# Minibinder variants against a Nitrospirillum DUF86 protein

The target is a DUF86 domain-containing protein from Nitrospirillum.

Target sequence: MMRRSVILRLGDLREILDGISGITAGTAYPEFAESWGLQRAVERSLEMVSAAVRQLPPDVKAAEPDIPWRQIAAMGQLLHPPDRRVATRVLWNSVLEHLPPLSDAIDRLIVREESR

Starting binder: SKAALRREIRQLREDLRTMSPNIAHVEDAIRRARAGEPQPPGSNYDASNTEAELRDDRSGLVGLEGVLIGELEEAIAALLA

The predicted pose of the binder on its target:
Amino acid sequence: MMRRSVILRLGDLREILDGISGITAGTAYPEFAESWGLQRAVERSLEMVSAAVRQLPPDVKAAEPDIPWRQIAAMGQLLHPPDRRVATRVLWNSVLEHLPPLSDAIDRLIVREESR
Amino acid sequence: SKAALRREIRQLREDLRTMSPNIAHVEDAIRRARAGEPQPPGSNYDASNTEAELRDDRSGLVGLEGVLIGELEEAIAALLA
């Protein structure tokens, strides 16, 4: 993957992560668990994150070794095709546990790639 | 509530049942890549996927399976408490 293409993919990831943060802001788990629409939006968003993570070069991901890149990519397998469902607790925990550290890592990777 | 826990347990069991075909699919893709065989049409994988990438996908699926097992165990424990 060309360096300019990596920066564009990181930007796409940033946008998706910001979107997830926005749609889940102020939501507690009981509300999420009862919201068909929020669950569908989070499912689609996580599949998009997984697809984008899969397209990142290994050396880019190696710069952030504490991110569970493999597990994030694997979530997309479980969420594809679009009619697949994942337990609401797993969806919610993915939002809480993985996305904030990933968001921080994407910011660092963008800076790193722009400085090269 | 126990009704919510039972629904969660059913969904987790279904998720776990779908993990076996996904893991088998990537294992077949690894076998084909090692043998120099093409990936079938309609596969999630193709010739651009290296064996190392396929093994990483398998590792991720196994890790996700472990997460699902842990969540299932927690839900069962909560139901029985």
């Amino acid at each position: 993957m060309m360096r300019r293409s990596v920066i564009l993919r990181l930007g796409d990831l940033r946008e998706i992560l910001d979107g997830i943060s926005g749609i889940t802001a102020g939501t507690a788990y009981p509300e999420f668990a009862e919201s068909w629409g929020l669950q569908r939006a989070v499912e689609r968003s996580l599949e998009m994150v997984s697809a984008a993570v899969r397209q990142l070069p290994p050396d880019v991901k190696a710069a952030e070794p504490d991110i569970p890149w493999r597990q994030i990519a694997a979530m997309g397998q479980l969420l594809h095709p679009p009619d697949r469902r994942v337990a609401t607790r797993v969806l919610w925990n993915s939002v809480l546990e993985h996305l904030p550290p990933l968001s921080d890592a994407i910011d660092r990777l963008i800076v790193r790639e722009e400085s090269r | 509530s126990k009704a919510a826990l039972r629904r969660e347990i059913r969904q987790l069991r279904e998720d776990l049942r779908t993990m076996s075909p996904n893991i088998a699919h990537v294992e077949d893709a690894i076998r084909r890549a090692r043998a120099g065989e093409p990936q079938p049409p309609g596969s999630n994988y193709d010739a651009s996927n290296t064996e190392a990438e396929l093994r990483d996908d398998r590792s991720g699926l196994v890790g996700l399976e472990g997460v699902l097992i842990g969540e299932l165990e927690e839900a069962i424990a909560a139901l029985l408490a």

Every structure and every shift in binding described here comes from computation, not measurement.

1. The first mutant is Leu12Ile/Leu61Phe/Leu68Pro, with one swap in the binder's first helix and two in its second. The starting design cannot be placed reliably on the target, so what these leucines touch is unknown. Predicted affinity is lower. The mutant's placement is also uncertain, and proline may disrupt the second helix.

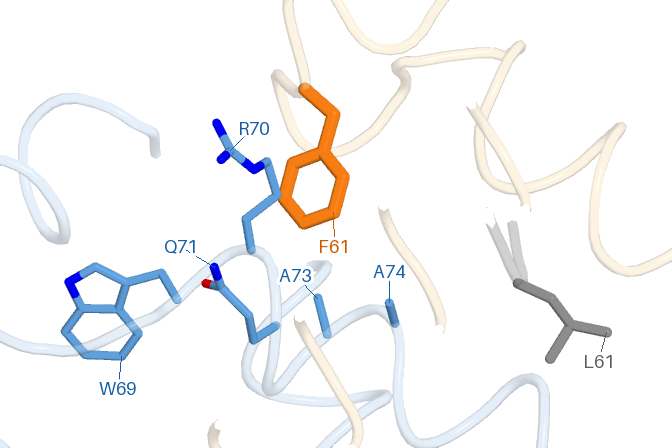
Binder Leu61Phe is overlaid near target Trp69, Arg70 and Ala74, with the old side chain gray, the new one orange and target residues blue. Each close-up shows one of several predicted models, with close polar atoms joined by dashes; some don't hold up in repeat predictions, and the text doesn't count them.

2. Glu8Asp/Asp15Glu/Asp56Glu changes the lengths of three acidic side chains with unknown partners, two in the first helix and one in the second. The predicted effect is negative. No dependable binding mode emerges to explain why.

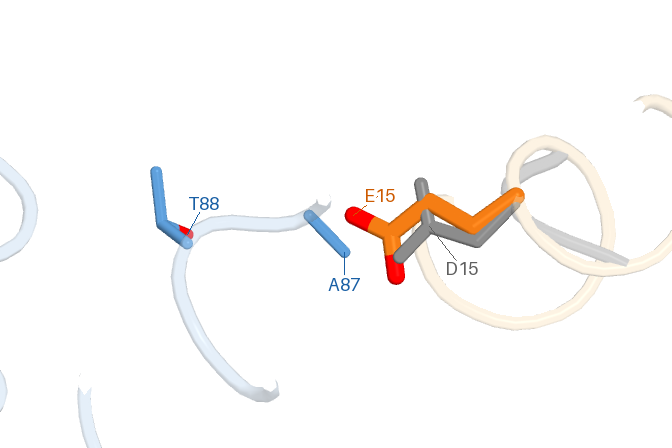
Binder Asp15Glu is overlaid beside target Ala87 and Thr88.

3. Gln11Phe/Asp15Lys/Asn22Leu puts two hydrophobic residues and a charge reversal on the first helix, again at positions without known contacts. Predicted affinity falls. The complex remains unresolved, leaving the cause open.

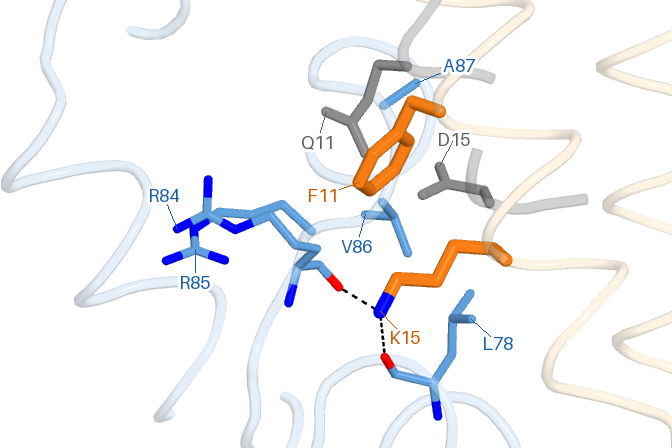
Binder Asp15Lys and Gln11Phe appear with target Leu78 and Arg84 through Ala87.

4. Asp15Trp alone exchanges that small first-helix acid for a large aromatic residue. Its predicted effect is negative. The added bulk yields no clear docking position, and the starting sequence remains the working design.

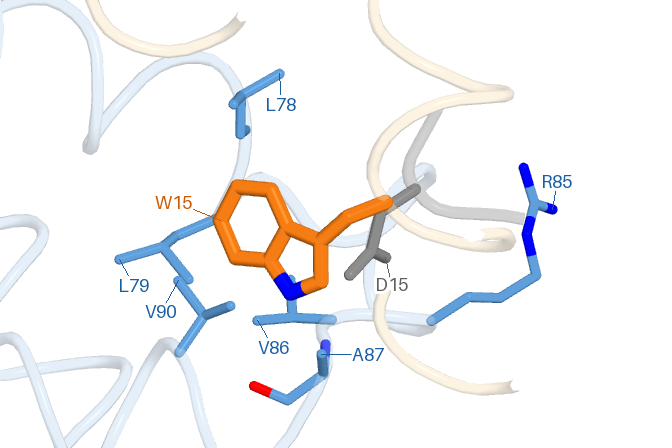
Binder Asp15Trp is drawn with target Leu78, Val86 and Val90.

5. Thr18His/Gly63Ser/Glu71Leu alters one first-helix and two second-helix residues, none with an established partner. Predicted affinity is much higher, and this becomes the working design. The binder now has a defined position: its His18 rests against target Arg84, its Ser63 hydrogen-bonds to target Gln71, and its Leu71 lies against target Arg89, Val90 and Asn93. Leucine plausibly suits the valine and the arginine's hydrocarbon stem, while replacing glycine may steady the helix, but no swap can be credited alone.

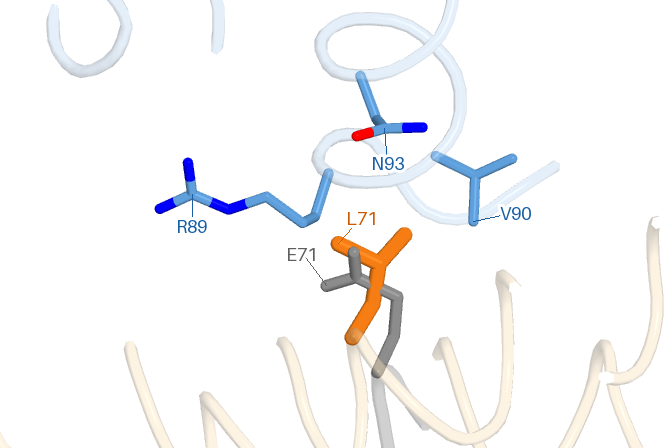
Binder Glu71Leu appears with target Arg89, Val90 and Asn93.

6. Asp15Tyr replaces a residue that touches Val86 in a target loop and hydrogen-bonds to the backbone of the adjacent Ala87. The predicted effect is strongly negative. The binder no longer docks convincingly, perhaps because a bulky ring cannot reproduce aspartate's close approach to the backbone.

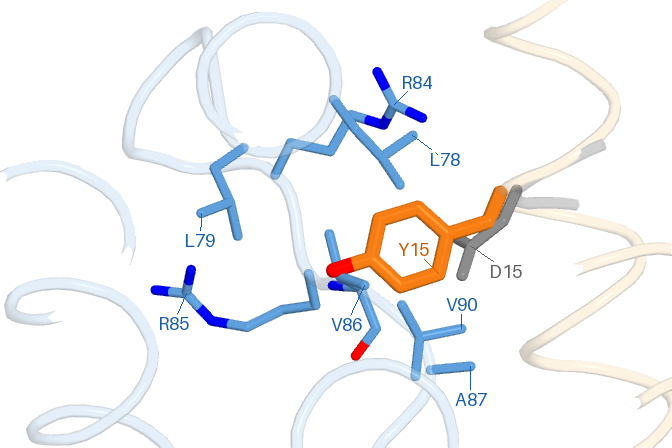
Binder Asp15Tyr is overlaid near target Leu78, Val86 and Ala87.

7. In Ile30Leu/Asp56Ala/Leu64Ile, the original Ile30 has no consistent partner, Asp56 forms a salt bridge with target Arg70, and Leu64 nestles against target Ala74, Met75 and Leu78. Predicted affinity is far lower. The placement becomes uncertain, which could reflect the lost charge pair, isoleucine's different shape at position 64, or both.

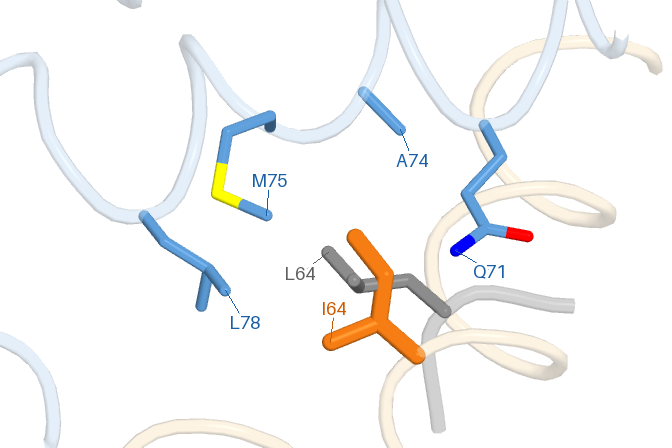
Binder Leu64Ile is shown with target Gln71, Ala74, Met75 and Leu78.

8. Leu64Lys changes only the leucine facing target Ala74, Met75 and Leu78. Predicted affinity drops sharply. No reliable complex remains, probably because this nonpolar patch offers nothing to compensate for burying a charge.

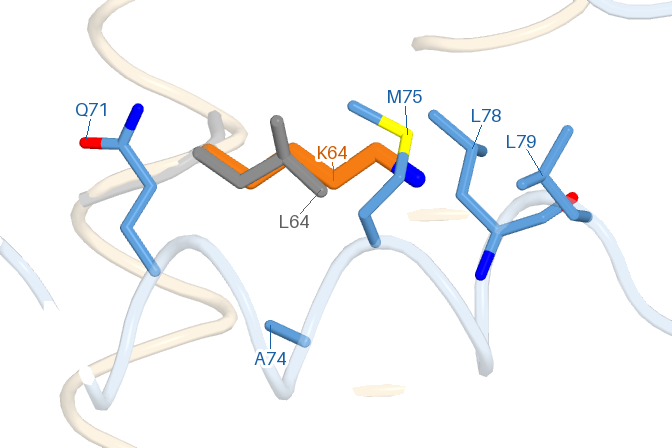
Binder Leu64Lys is overlaid beside target Ala74, Met75 and Leu78.

9. Glu8Asp/Asp15Leu/Leu64Asp involves the binder's salt bridge to target Arg89, its hydrogen bond to target Ala87 and its contact with the nonpolar patch. The predicted effect is large and negative. Docking is unclear; leucine cannot make the side-chain hydrogen bond, and an acid likely suits the patch no better than lysine.

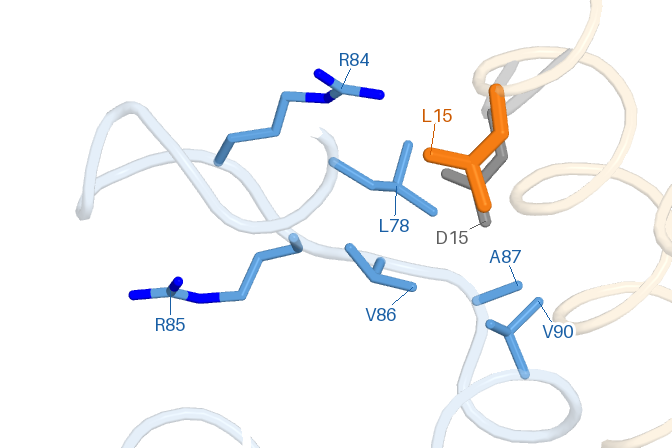
Binder Asp15Leu is overlaid near target Arg84, Val86 and Ala87.

10. Glu8Tyr/Gln11Asn/Asp15Leu replaces the same two first-helix acids, along with Gln11, which leans on target Ala87. The mutant has much lower predicted affinity. Its contacts cannot be assigned, though removing both acids plausibly costs attraction to this arginine-rich stretch of the target.

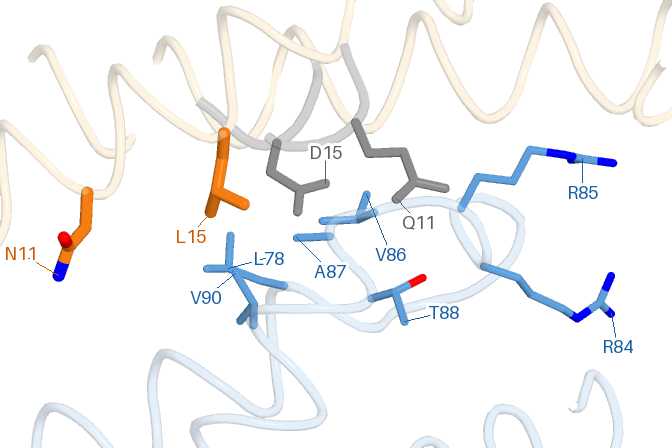
Binder Asp15Leu and Gln11Asn appear with target Arg84 through Thr88.

11. Glu8Asn/Gln11Arg/Leu71Ala changes residues that together touch target Ala87, Arg89, Val90 and Asn93. The predicted effect is heavily negative. The binder has no settled position, possibly because it gains positive charge near target arginines while giving up leucine's packing surface.

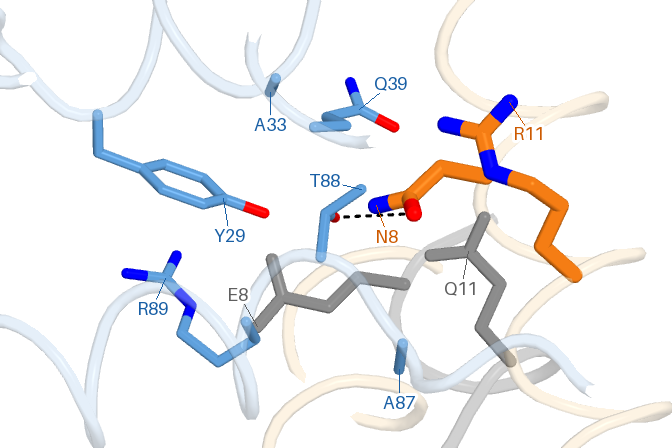
Binder Gln11Arg and Glu8Asn are drawn with target Tyr29, Ala87 and Arg89.

12. Asp15Glu/His18Gln/Asp56Leu alters two residues that meet the target loop at Arg84, Val86 and Ala87, plus the acid paired with target Arg70. Predicted affinity falls steeply. There is no trustworthy arrangement to inspect, but a lost salt bridge and an overlong acid at position 15 are both possible causes.

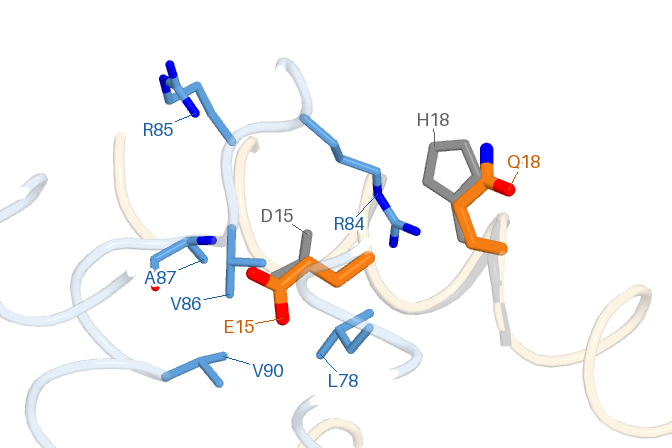
Binder Asp15Glu and His18Gln are overlaid near target Arg84, Val86 and Ala87.

13. Ser59Glu replaces a second-helix serine that only grazes target Arg70. The predicted effect is positive, and the swap joins the working design. Glutamate lies against that arginine and forms a salt bridge, so added reach and negative charge probably account for the gain.

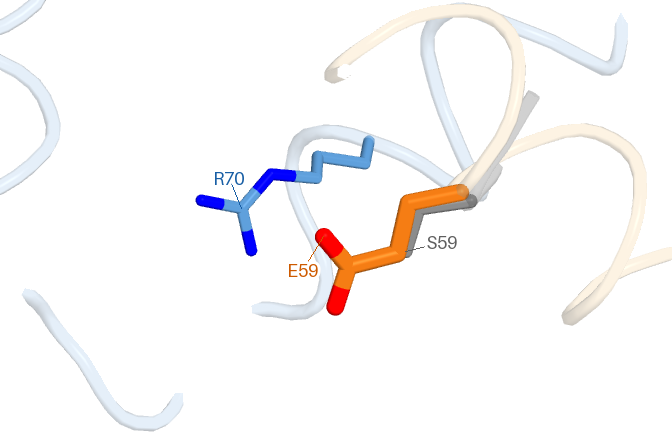
Binder Ser59Glu is shown with target Arg70.

14. Leu68Ile reshapes a second-helix residue resting on target Val90. Predicted affinity is much higher, and the swap is kept. Isoleucine itself only brushes target Leu78 and Val90. Elsewhere, binder Gln11 gains a hydrogen bond to target Thr88 and binder Asp15 a salt bridge to target Arg84, while binder Glu59 loses its packing against target Arg70. The benefit may be indirect, with the new shape letting the first helix settle against the loop.

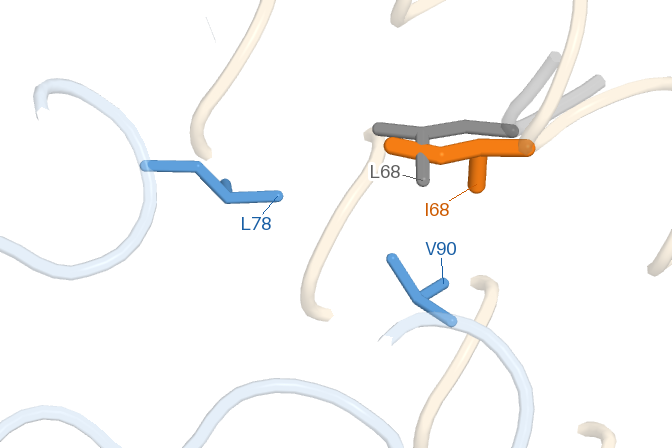
Binder Leu68Ile appears with target Leu78 and Val90.

15. Ile68Arg puts a long, charged side chain where isoleucine lightly meets target Leu78 and Val90. The predicted effect is strongly negative. A defined complex is lost, suggesting that this hydrophobic space tolerates the extra size or charge poorly.

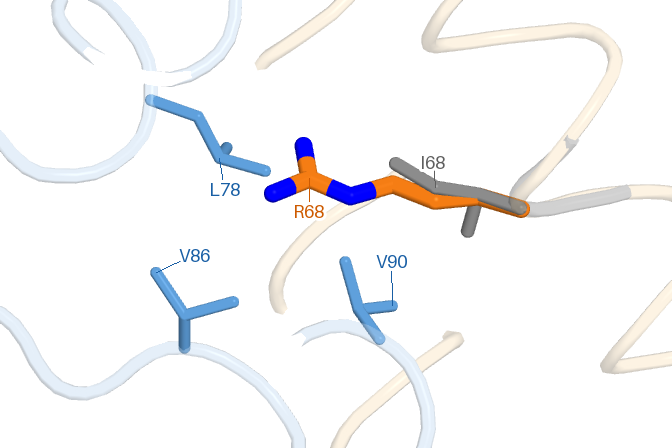
Binder Ile68Arg is overlaid near target Leu78, Val86 and Val90.

16. Gln11Ile replaces a glutamine that touches target Ala87 and hydrogen-bonds to target Thr88, including its backbone. Predicted affinity is far lower. Isoleucine keeps only the Ala87 contact, while binder Leu64 and Leu71 lose touch with target Gln71 and Asn93, respectively. Beyond the missing hydrogen bonds, branching close to the backbone may shift how the whole binder sits.

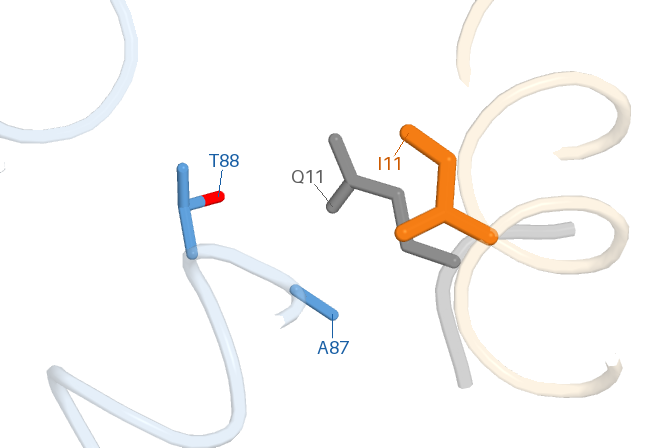
Binder Gln11Ile is drawn with target Ala87 and Thr88.

17. Leu12Val/His18Arg/Leu71Lys changes the residues lying against target Ala87, Arg84 and the Arg89/Val90/Asn93 surface, respectively. A large negative effect is predicted. Binder Arg18 makes a salt bridge to target Asp83 and a hydrogen bond to the backbone of target Arg85, and binder Lys71 hydrogen-bonds to target Asn93. However, the lysine leaves target Arg89 and Val90, the new valine makes only glancing contacts, and binder Asp15 loses its salt bridge. The new polar links apparently fail to repay these losses.

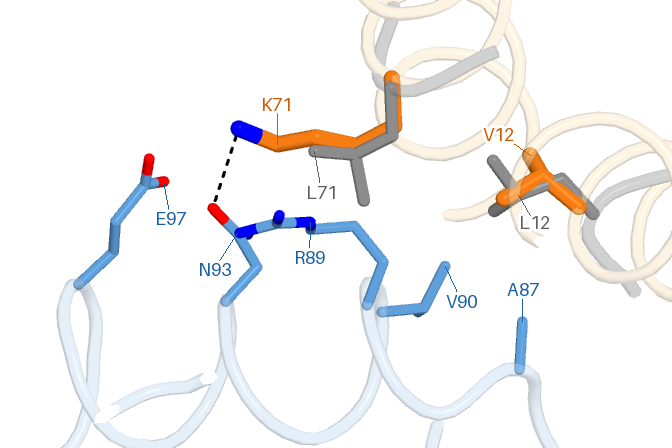
Binder Leu71Lys and Leu12Val appear with target Ala87, Arg89, Val90 and Asn93.

18. In Glu8Asp/Gln11Met/Ala75Val, the old glutamate pairs with target Arg89, the glutamine meets target Ala87 and Thr88, and the second-helix alanine has no steady partner. Predicted affinity is higher, and all three swaps enter the working design. Binder Asp8 keeps the salt bridge and adds a hydrogen bond to target Tyr29. Binder Met11 lies along target Arg85 and Ala87, while binder Val75 and Leu12 now touch target Arg89. Added packing may outweigh the lost glutamine hydrogen bonds, though the swaps' shares cannot be separated.

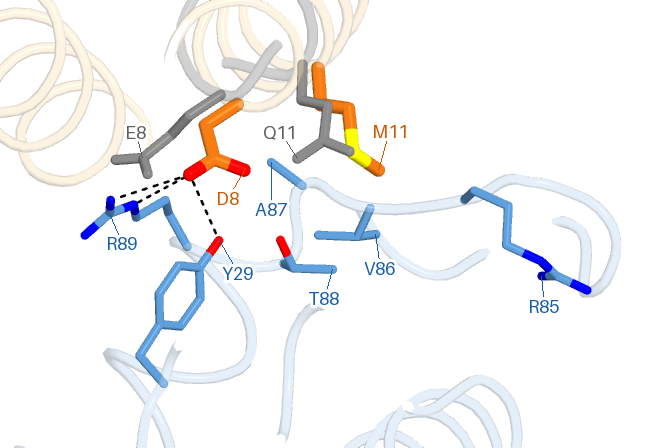
Binder Glu8Asp and Gln11Met are shown with target Tyr29, Arg85, Ala87 and Arg89.

19. Asp8Glu/Leu61Phe/Leu71Ala alters the acid at target Tyr29 and Arg89, the leucine on target Ala74 and Gln77, and the leucine on target Arg89, Val90 and Asn93. Predicted affinity is much lower. Glutamate retains both polar links and phenylalanine keeps the same partners, but alanine scarcely reaches the target, and packing is lost elsewhere too. Shortening position 71 is the likeliest cause, although it is not tested alone.

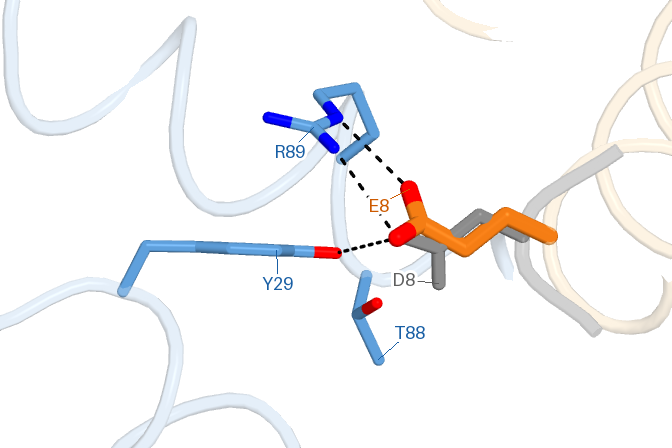
Binder Asp8Glu appears with target Tyr29, Thr88 and Arg89.

Mutant 18 ranks best overall, with a confidently modelled interface and far higher predicted affinity than the start. It carries Glu8Asp/Gln11Met/Thr18His/Ser59Glu/Gly63Ser/Leu68Ile/Glu71Leu/Ala75Val.

Final binder: SKAALRRDIRMLREDLRHMSPNIAHVEDAIRRARAGEPQPPGSNYDASNTEAELRDDREGLVSLEGVIIGLLEEVIAALLA

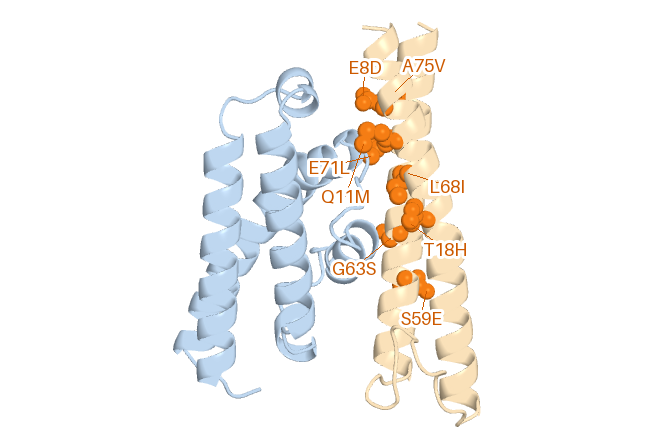
The final complex shows the target in pale blue and the binder in pale orange, with side chains that differ from the start as orange spheres.

The predictions favor a binder that meets this target's arginines with acids and its nonpolar patches with aliphatic side chains. On the first helix, binder Asp8 pairs with target Arg89, and binder Asp15 engages both target Arg84 and the Ala87 backbone. Binder Met11, Leu12 and His18 line the same target loop, while binder Arg7 pairs with target Glu34.

On the second helix, the favored arrangement places binder Asp56 and Glu59 at target Arg70, with a small hydrogen-bonding residue, Ser63, at target Gln71. Binder Leu61 and Leu64 cover the target helix around Ala74, and binder Leu71 and Val75 cover the surface around target Arg89. Single swaps directly support glutamate over serine at binder position 59 and isoleucine over leucine at 68.

The predictions disfavor charge at binder positions 64 and 68, large aromatics at 15 and isoleucine at 11. On the weaker evidence of combined swaps, they also disfavor removing the acids at 8 and 56, or making position 71 small or charged.